# Substitutions at the interface of a minibinder and an archaeal HIT domain protein

The target is a HIT domain-containing protein from Archaea.

Target sequence: MIGRSMAEKSLFEHILSGDIPSHMVGSGEGWYAFLDIFPRREGHTLVIPTTAVSRIADLSTLERSQLMEGVAEVQRLLTIKFATTDFTIVIHDGPLAGQEVPHVHAHVLPRTENDSGKTLAAMWPPQSQDIDHEKLSVLASELRMEGN

Starting minibinder sequence: SSEEKLEAVEKMKELIKELNFPEKALEVLGEYIEEAEEAYEKADDDEEYFRKFSKYFKELLLIFIYLAYSNGNNSVAEEIMKYRN

Backbone model:
Amino acid sequence: MIGRSMAEKSLFEHILSGDIPSHMVGSGEGWYAFLDIFPRREGHTLVIPTTAVSRIADLSTLERSQLMEGVAEVQRLLTIKFATTDFTIVIHDGPLAGQEVPHVHAHVLPRTENDSGKTLAAMWPPQSQDIDHEKLSVLASELRMEGN
Amino acid sequence: SSEEKLEAVEKMKELIKELNFPEKALEVLGEYIEEAEEAYEKADDDEEYFRKFSKYFKELLLIFIYLAYSNGNNSVAEEIMKYRN
Repeated sequence: MIGRSMAEKSLFEHILSGDIPSHMVGSGEGWYAFLDIFPRREGHTLVIPTTAVSRIADLSTLERSQLMEGVAEVQRLLTIKFATTDFTIVIHDGPLAGQEVPHVHAHVLPRTENDSGKTLAAMWPPQSQDIDHEKLSVLASELRMEGN
Repeated sequence: SSEEKLEAVEKMKELIKELNFPEKALEVLGEYIEEAEEAYEKADDDEEYFRKFSKYFKELLLIFIYLAYSNGNNSVAEEIMKYRN
């Protein structure tokens, strides 16, 4: 009877299972992508491996490749939506680096002219603490459609 | 401290009664609350249970904050976020 309880999973595992809602952008073999609800820039997307590990080094070669394929697909979707080919891509690998959810996640931020952030430091903190779930839902839907 | 974290757990339990979280999300929160409370009760001189409590508390906090923000309860989320450390 000893299976893994819900309390042994991270937030992102619950998002992957659908128990906790997310603004999904896309998914593929080994990866899942959804909008950050505190975007540092509009379109700020998180790409996660479906394997639940906290460190990049604990992913297999294939899993790391799959994660980066997800990042590339998200870049393609964001390029279409935001007319940009410039991105800031960040992974906080471990709690001392600022990882708050113990599950590998790549932040993908589309960069546009006049976004007030030439360096990573200028992207933090979030632009707003007010979450607009309707806007996020619309954006996620548009991005999913572009992937088709 | 562990006492402050337990106070946060009790506060989240009361807030959940006032918030309209999805049913599946409530089940997730409930499991973390139960595991955190059990670990706290057993953490007397047992370092293993103290570590379990800290782990469950951290995850509970993150999940509650995420859900509160997702549900539009920003002031509630910000109040609970003060317990992050």

All structures and effects described here are a model's predictions, plausible but not confirmed by measurement.

## Binder helices 2 and 3 against the target

The first mutant combines Y32M in helix 2 with Y66Q in helix 3, and is expected to reduce affinity greatly. In the starting design, binder Tyr32 hydrogen-bonds to target His14 and the backbone of Met6 and Lys9. Binder Tyr66 lies against target Leu11, Ile15, Ile20 and Ile37 and bonds to the Pro21 backbone. The mutant has no reliable bound structure, though polar glutamine probably suits that hydrophobic patch poorly. The starting design remains the parent sequence, the one on which new substitutions are made.

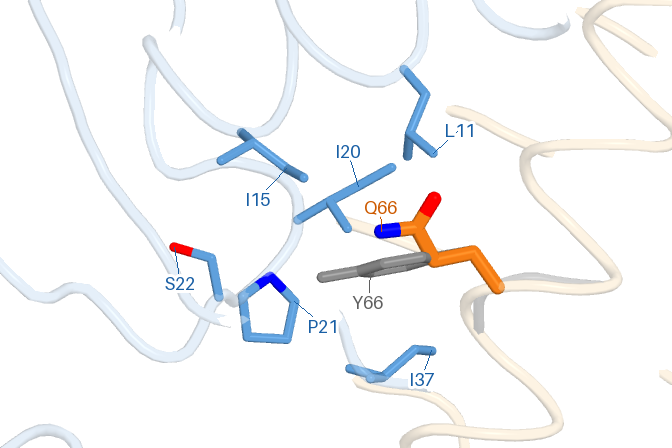
Y66Q laid onto the starting pose near target Leu11, Ile15, Ile20 and Ile37, with the old side chain gray, the new one orange and target residues blue. Throughout, dashed lines are the polar contacts of just the one model drawn; the description keeps to bonds found in a majority of the models.

K58R and E59N, neighbors in helix 3, are together expected to enhance affinity. Binder Glu59 rests against target Pro102, whereas Asn59 hydrogen-bonds to the backbone of target Ala7, a role that suits a short amide. Arg58 only grazes target Glu100, where lysine has no lasting contact. Binder Glu35 also gains bonds to target Ser5 and Ala7, while binder Tyr69 loses its backbone bond to target His133. The new bonds around Ala7 may explain the gain, and both substitutions enter the parent sequence.

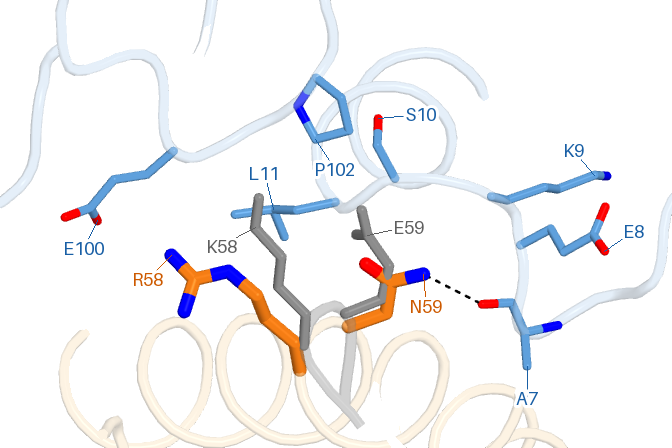
E59N and K58R, with target Ala7, Glu100 and Pro102.

With R58Y and Y69L, both in helix 3, affinity is expected to stay about the same. Tyr58 bonds to the backbone of target Glu100, which arginine only brushes, and Leu69 keeps the tyrosine's contact with target Phe38. Binder Lys55, however, comes close to the like-charged target Arg4, possibly offsetting the new bond. Neither substitution is kept.

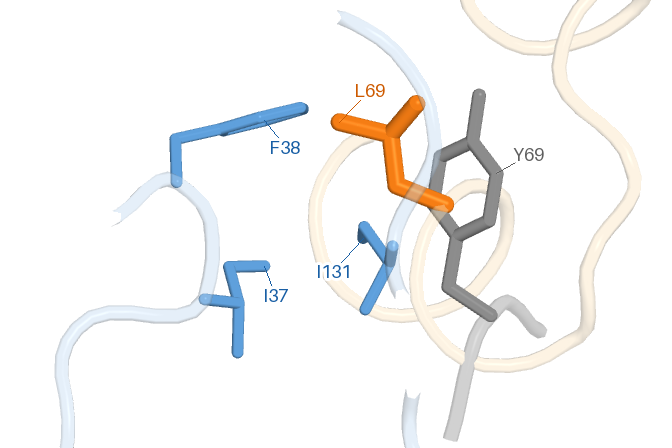
Y69L, with target Ile37, Phe38 and Ile131.

Pairing N59T with Y69W in the same helix is expected to reduce affinity sharply. Trp69 trades target Phe38 for Ile37 and Ile131, and its backbone bonds to His133. Thr59 lacks the asparagine's bond to target Ala7 and scarcely reaches Lys9, while binder Glu35 loses its bonds to target Ser5 and Ala7. These losses may outweigh anything the larger ring adds, so the parent sequence stands.

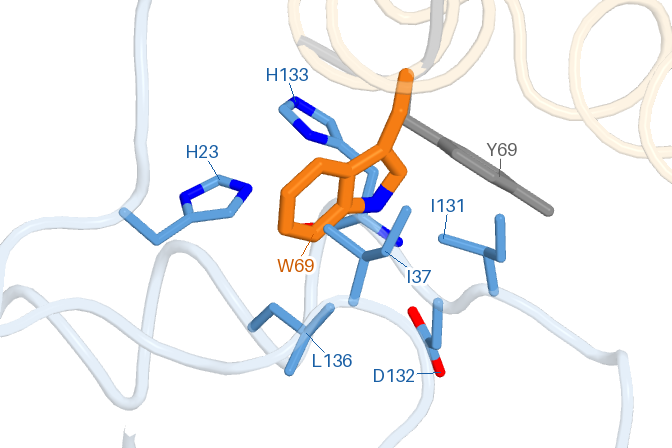
Y69W near target Ile37, Ile131 and His133, with the old binder laid onto the new pose.

Y32W in helix 2 and N59F in helix 3 are expected to reduce affinity by a wide margin. They remove the tyrosine that bonds to target Met6, Lys9 and His14 and the amide that bonds to target Ala7. The mutant cannot be placed on the target with confidence, so crowding by the larger rings and loss of those bonds are only possible explanations. Both substitutions are dropped.

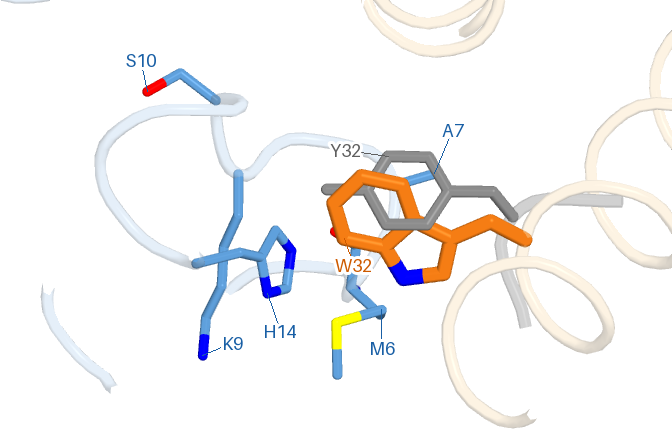
Y32W laid onto the parent's pose, near target Met6, Ala7, Lys9 and His14.

## Around target Pro21, Met6 and Glu100

S70M in helix 3, together with M81R in helix 4, is expected to enhance affinity. Binder Ser70 hardly reaches target Ile37, but the longer, nonpolar Met70 settles against Pro21, His23, Ile37 and His133. Next to it, binder Tyr69 gains contact with target Ile37 and recovers its backbone bond to His133. Position 81 merely exchanges a faint contact with target Phe38 for one with Gln129. Methionine packing is the likelier cause, although the pair does not isolate it. Both are carried forward.

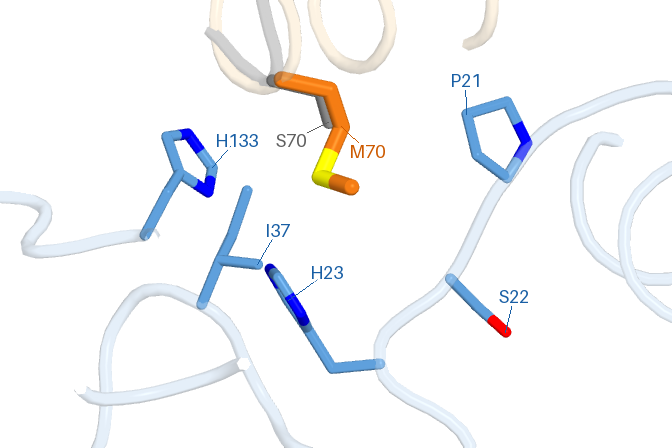
S70M near target Pro21, His23, Ile37 and His133, with the old binder laid onto the new pose.

The next mutant carries V28D in helix 2 and R84L in the C-terminal loop, and is expected to enhance affinity. The local contacts do not explain why. Val28 packs against target His14 and Arg84 forms a salt bridge with target Glu100, whereas Asp28 and Leu84 only skim Met6 and Glu100, respectively. The benefit may be indirect: binder Phe21 and Pro22 now meet target Pro21, and binder Leu29 meets Met6, although binder Lys24, Glu31 and Tyr32 give up contacts. The parent sequence takes on both substitutions.

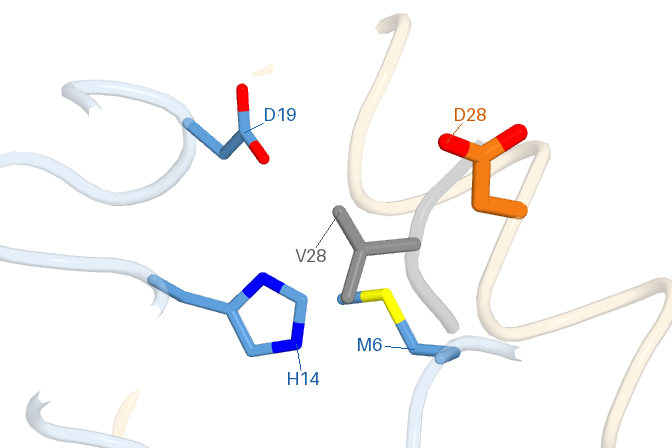
V28D, with target Met6, His14 and Asp19.

Y32Q in helix 2 with Y56A in helix 3 is expected to reduce affinity markedly. In the parent sequence, Tyr32 now covers target Met6 and Ala7, and Tyr56 covers Ala7 and Glu8. Gln32 touches target Ser5 and Met6 and bonds to the Ala7 backbone, while Ala56 reaches only Ala7. The added bond apparently cannot replace the broad surfaces of the rings, and the tyrosines stay.

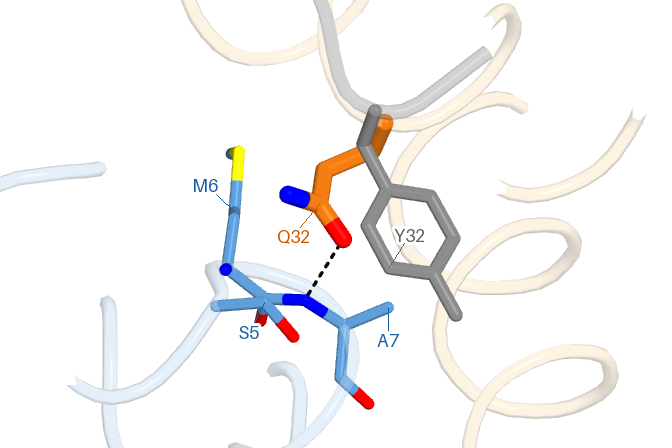
Y32Q, with target Ser5, Met6 and Ala7.

## Along the face of binder helix 3

Introducing Y56E and M70E is expected to reduce affinity substantially. Glu56 still lies against target Ala7 and Glu8, but places a negative charge beside that of Glu8. Glu70 hydrogen-bonds to target His133 and gives up the methionine's packing on Pro21, which binder Phe21 and Pro22 also leave. Charge repulsion and lost nonpolar contact could both contribute. The mutant is set aside.

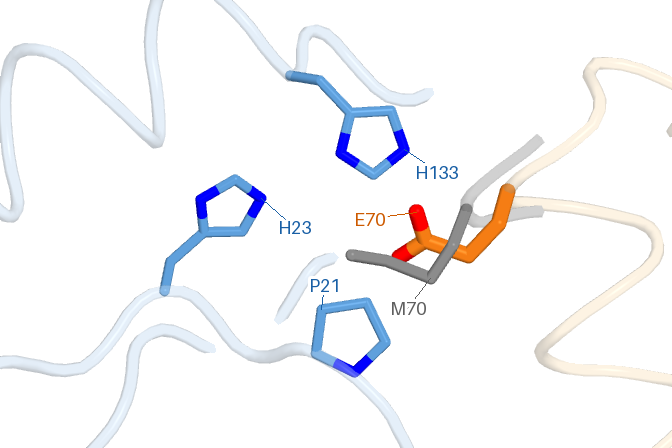
M70E, with target Pro21, His23 and His133.

L62F combined with M70Q is expected to reduce affinity steeply. Binder Leu62 has a hydrophobic partner in target Val101, whereas Phe62 lies against the charged Glu100. Gln70 packs against target His133 and bonds to it through the backbone, but neither it nor binder Pro22 holds target Pro21. A new bond from binder Asn74 to target Asp130 seems too little to make up for the poorer nonpolar fit. The parent sequence is unchanged.

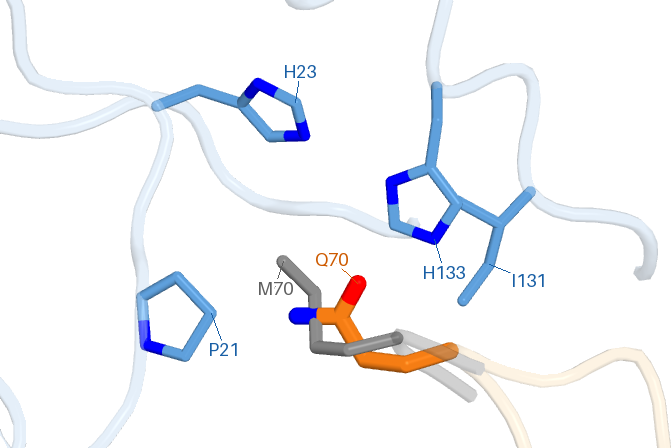
M70Q, with target Pro21, His23, Ile131 and His133.

For I63Y and Y66I, about a helical turn apart, a large reduction in affinity is expected. Binder Ile63 sits against target Met6, Leu11 and His14, and Tyr66 spans the adjoining hydrophobic patch while bonding to the target Pro21 backbone. No dependable binding arrangement emerges once the two side chains are swapped. Isoleucine cannot supply that bond, and tyrosine may be too large at position 63. Neither is retained.

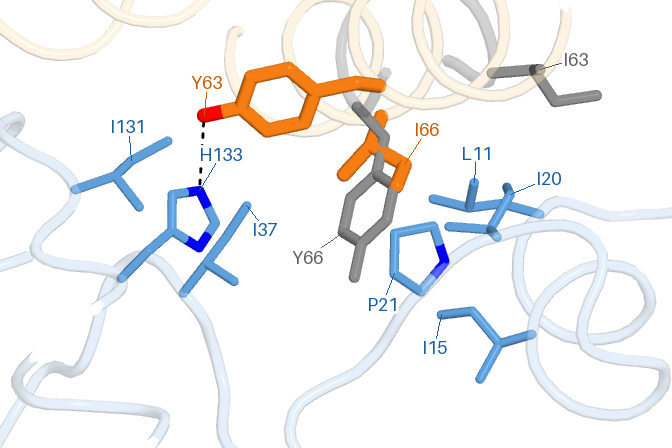
Y66I and I63Y, with target Leu11, Ile15, Ile20, Pro21 and Ile37.

The mutant with I63T and L67Y is expected to reduce affinity severely. Threonine puts a hydroxyl where isoleucine meets target Met6 and Leu11, and tyrosine adds bulk where binder Leu67 meets target Ile20. Either could disturb the hydrophobic fit, but the modelled complex is too uncertain to show new contacts. Ile63 and Leu67 remain.

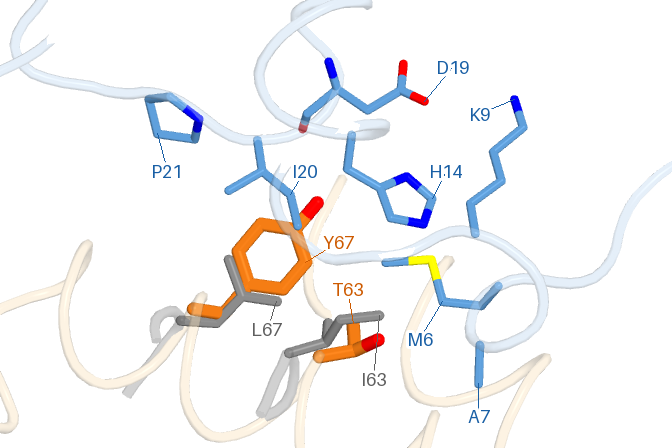
I63T and L67Y laid onto the parent's pose, near target Met6, His14, Asp19 and Ile20.

L29Y in helix 2 and Y56T in helix 3 are jointly expected to reduce affinity greatly. Leu29 rests on target Met6, while Tyr29 finds no stable partner. Thr56 keeps target Ala7 but loses Glu8. Binder Asn59 also stops packing against Ala7, and binder Phe21 and Pro22 leave target Pro21. A looser fit is the probable cause, despite a new contact between binder Ile63 and target Ile20. The pair is discarded.

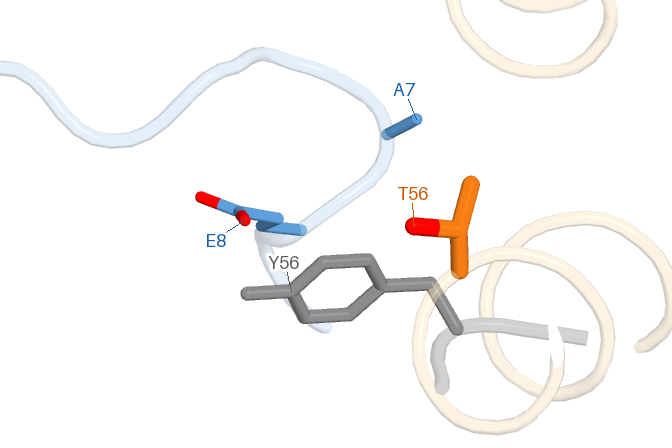
Y56T, with target Ala7 and Glu8.

When Y56R accompanies Y69K, the expected result is much lower affinity. Arg56 preserves the contacts with target Ala7 and Glu8 and even forms a salt bridge with Glu8. Lys69 still meets target Ile37 and Phe38, but lacks the tyrosine's contact with Ile131 and its backbone bond to His133. Target Pro21 loses binder Phe21, Pro22 and Met70. A complementary charge seems unable to repay so much lost packing, and the parent sequence stays as it is.

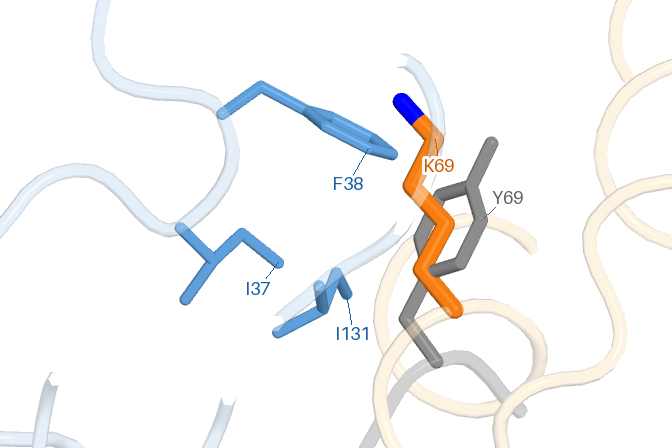
Y69K, with target Ile37, Phe38 and Ile131.

The adjacent substitutions Y69N and M70T are expected to reduce affinity strongly. Asn69 retains target Phe38 and Ile131 but not Ile37, and the backbone bond to His133 now comes from Thr70. Threonine does not reach target Pro21, from which binder Phe21 and Pro22 also withdraw. These short polar side chains probably cover too little of a largely nonpolar surface. Neither is adopted.

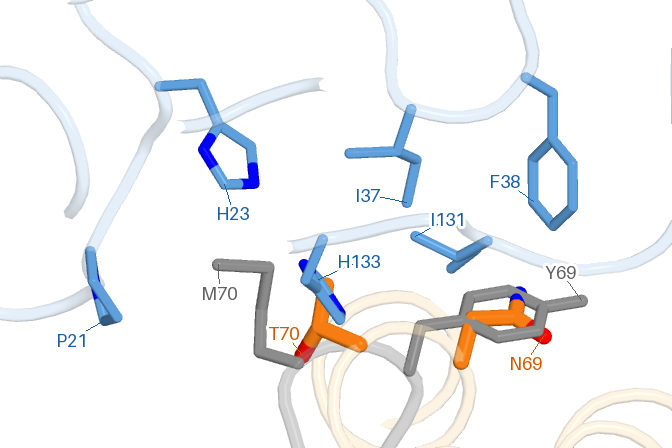
Y69N and M70T, with target Pro21, Ile37, Phe38, Ile131 and His133.

## Facing the target's N-terminal segment

L29S in helix 2 plus L60Y in helix 3 is expected to reduce affinity considerably. Ser29 loses the leucine's contact with target Met6. Tyr60 reaches Met6 instead, where Leu60 only brushes target Ala7, but binder Tyr32 loses Met6, and binder Phe21 and Pro22 lose target Pro21. The new ring may displace existing packing more than it adds to it. Both leucines are kept.

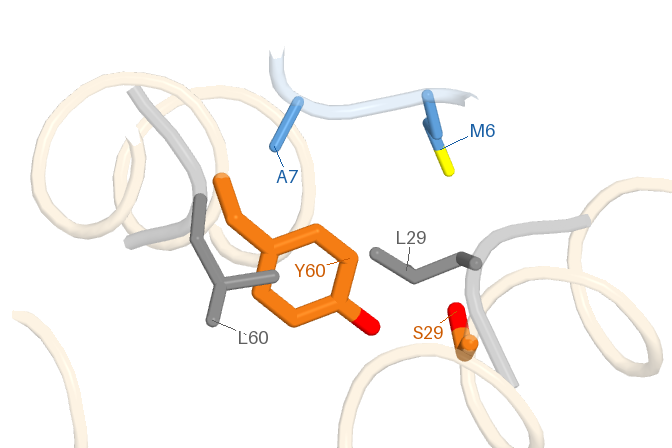
L60Y and L29S, with target Met6 and Ala7.

A25G in helix 2, paired with Y56W in helix 3, is expected to reduce affinity sharply. Trp56 keeps target Ala7 and Glu8, packs against Arg4 and bonds to its backbone. Gly25 loses the alanine's light contacts with target Met6, Asp19 and Ile20. Binder Leu29 also leaves target Met6, and binder Phe21 and Pro22 leave Pro21. Glycine tends to destabilize helices, which may contribute, but its effect cannot be separated from the tryptophan's. The parent sequence is retained.

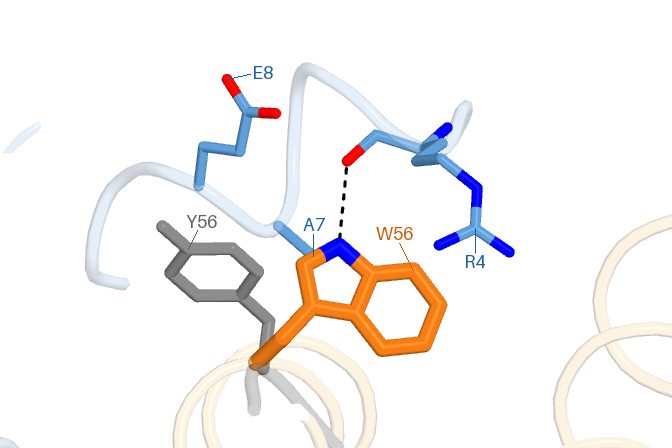
Y56W, with target Arg4, Ala7 and Glu8.

F21Y, in the loop before helix 2, and E35D, within that helix, are expected to reduce affinity greatly. Binder Phe21 lies against target Pro21, while Tyr21 makes no consistent contact and binder Pro22 disengages too. Asp35 just grazes target Arg4, where Glu35 by now has no regular partner. The added hydroxyl may unsettle the loop, although these modest changes do not fully explain so large an effect. Neither substitution is carried forward.

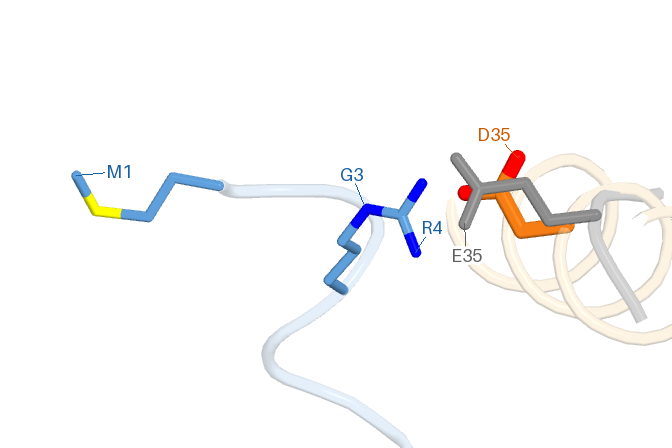
E35D, with target Met1, Gly3 and Arg4.

## The interface as a whole

The best design carries V28D, K58R, E59N, S70M, M81R and R84L. Together they are expected to enhance affinity greatly over the starting design, and the interface is modelled with confidence.

Final sequence: SSEEKLEAVEKMKELIKELNFPEKALEDLGEYIEEAEEAYEKADDDEEYFRKFSKYFRNLLLIFIYLAYMNGNNSVAEEIRKYLN

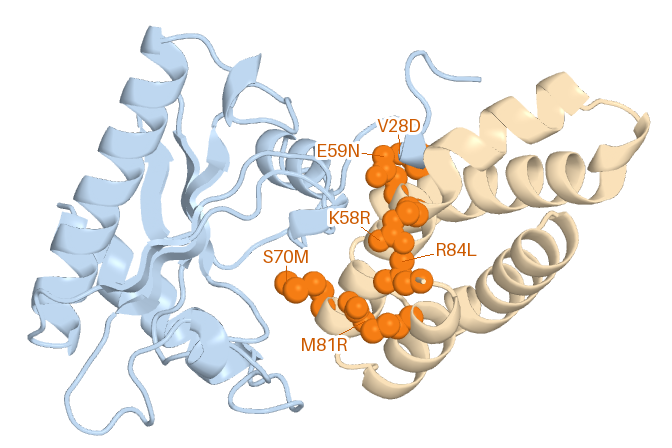
The final complex, with the target pale blue, the binder pale orange and side chains that differ from the start as orange spheres.

The predictions favor a mostly hydrophobic face on binder helix 3. Aliphatic Leu62, Ile63 and Leu67 meet target Val101, Leu11 and Ile20, respectively, and Tyr66 covers target Leu11, Ile15, Ile20 and Ile37 while bonding to the Pro21 backbone. Binder Tyr69 lies over target Ile37, Phe38 and Ile131, although leucine is tolerated there in an earlier parent sequence alongside R58Y. Position 70 appears to need a long nonpolar side chain that reaches both target Pro21 and His133.

Around target Met6, Ala7 and Glu8, the favored binder residues are Leu29, tyrosines at 32 and 56, and Asn59 with its bond to the Ala7 backbone. Binder Phe21 and Pro22 add nonpolar contact with target Pro21, and in the final design Arg81 forms a salt bridge with target Glu100.

Because the substitutions come in pairs, the preference at any one position is an inference. Overall, the predictions disfavor replacing the packing residues with short or polar ones, adding larger rings among them, and gaining a hydrogen bond or salt bridge at the cost of packing around target Met6 and Pro21.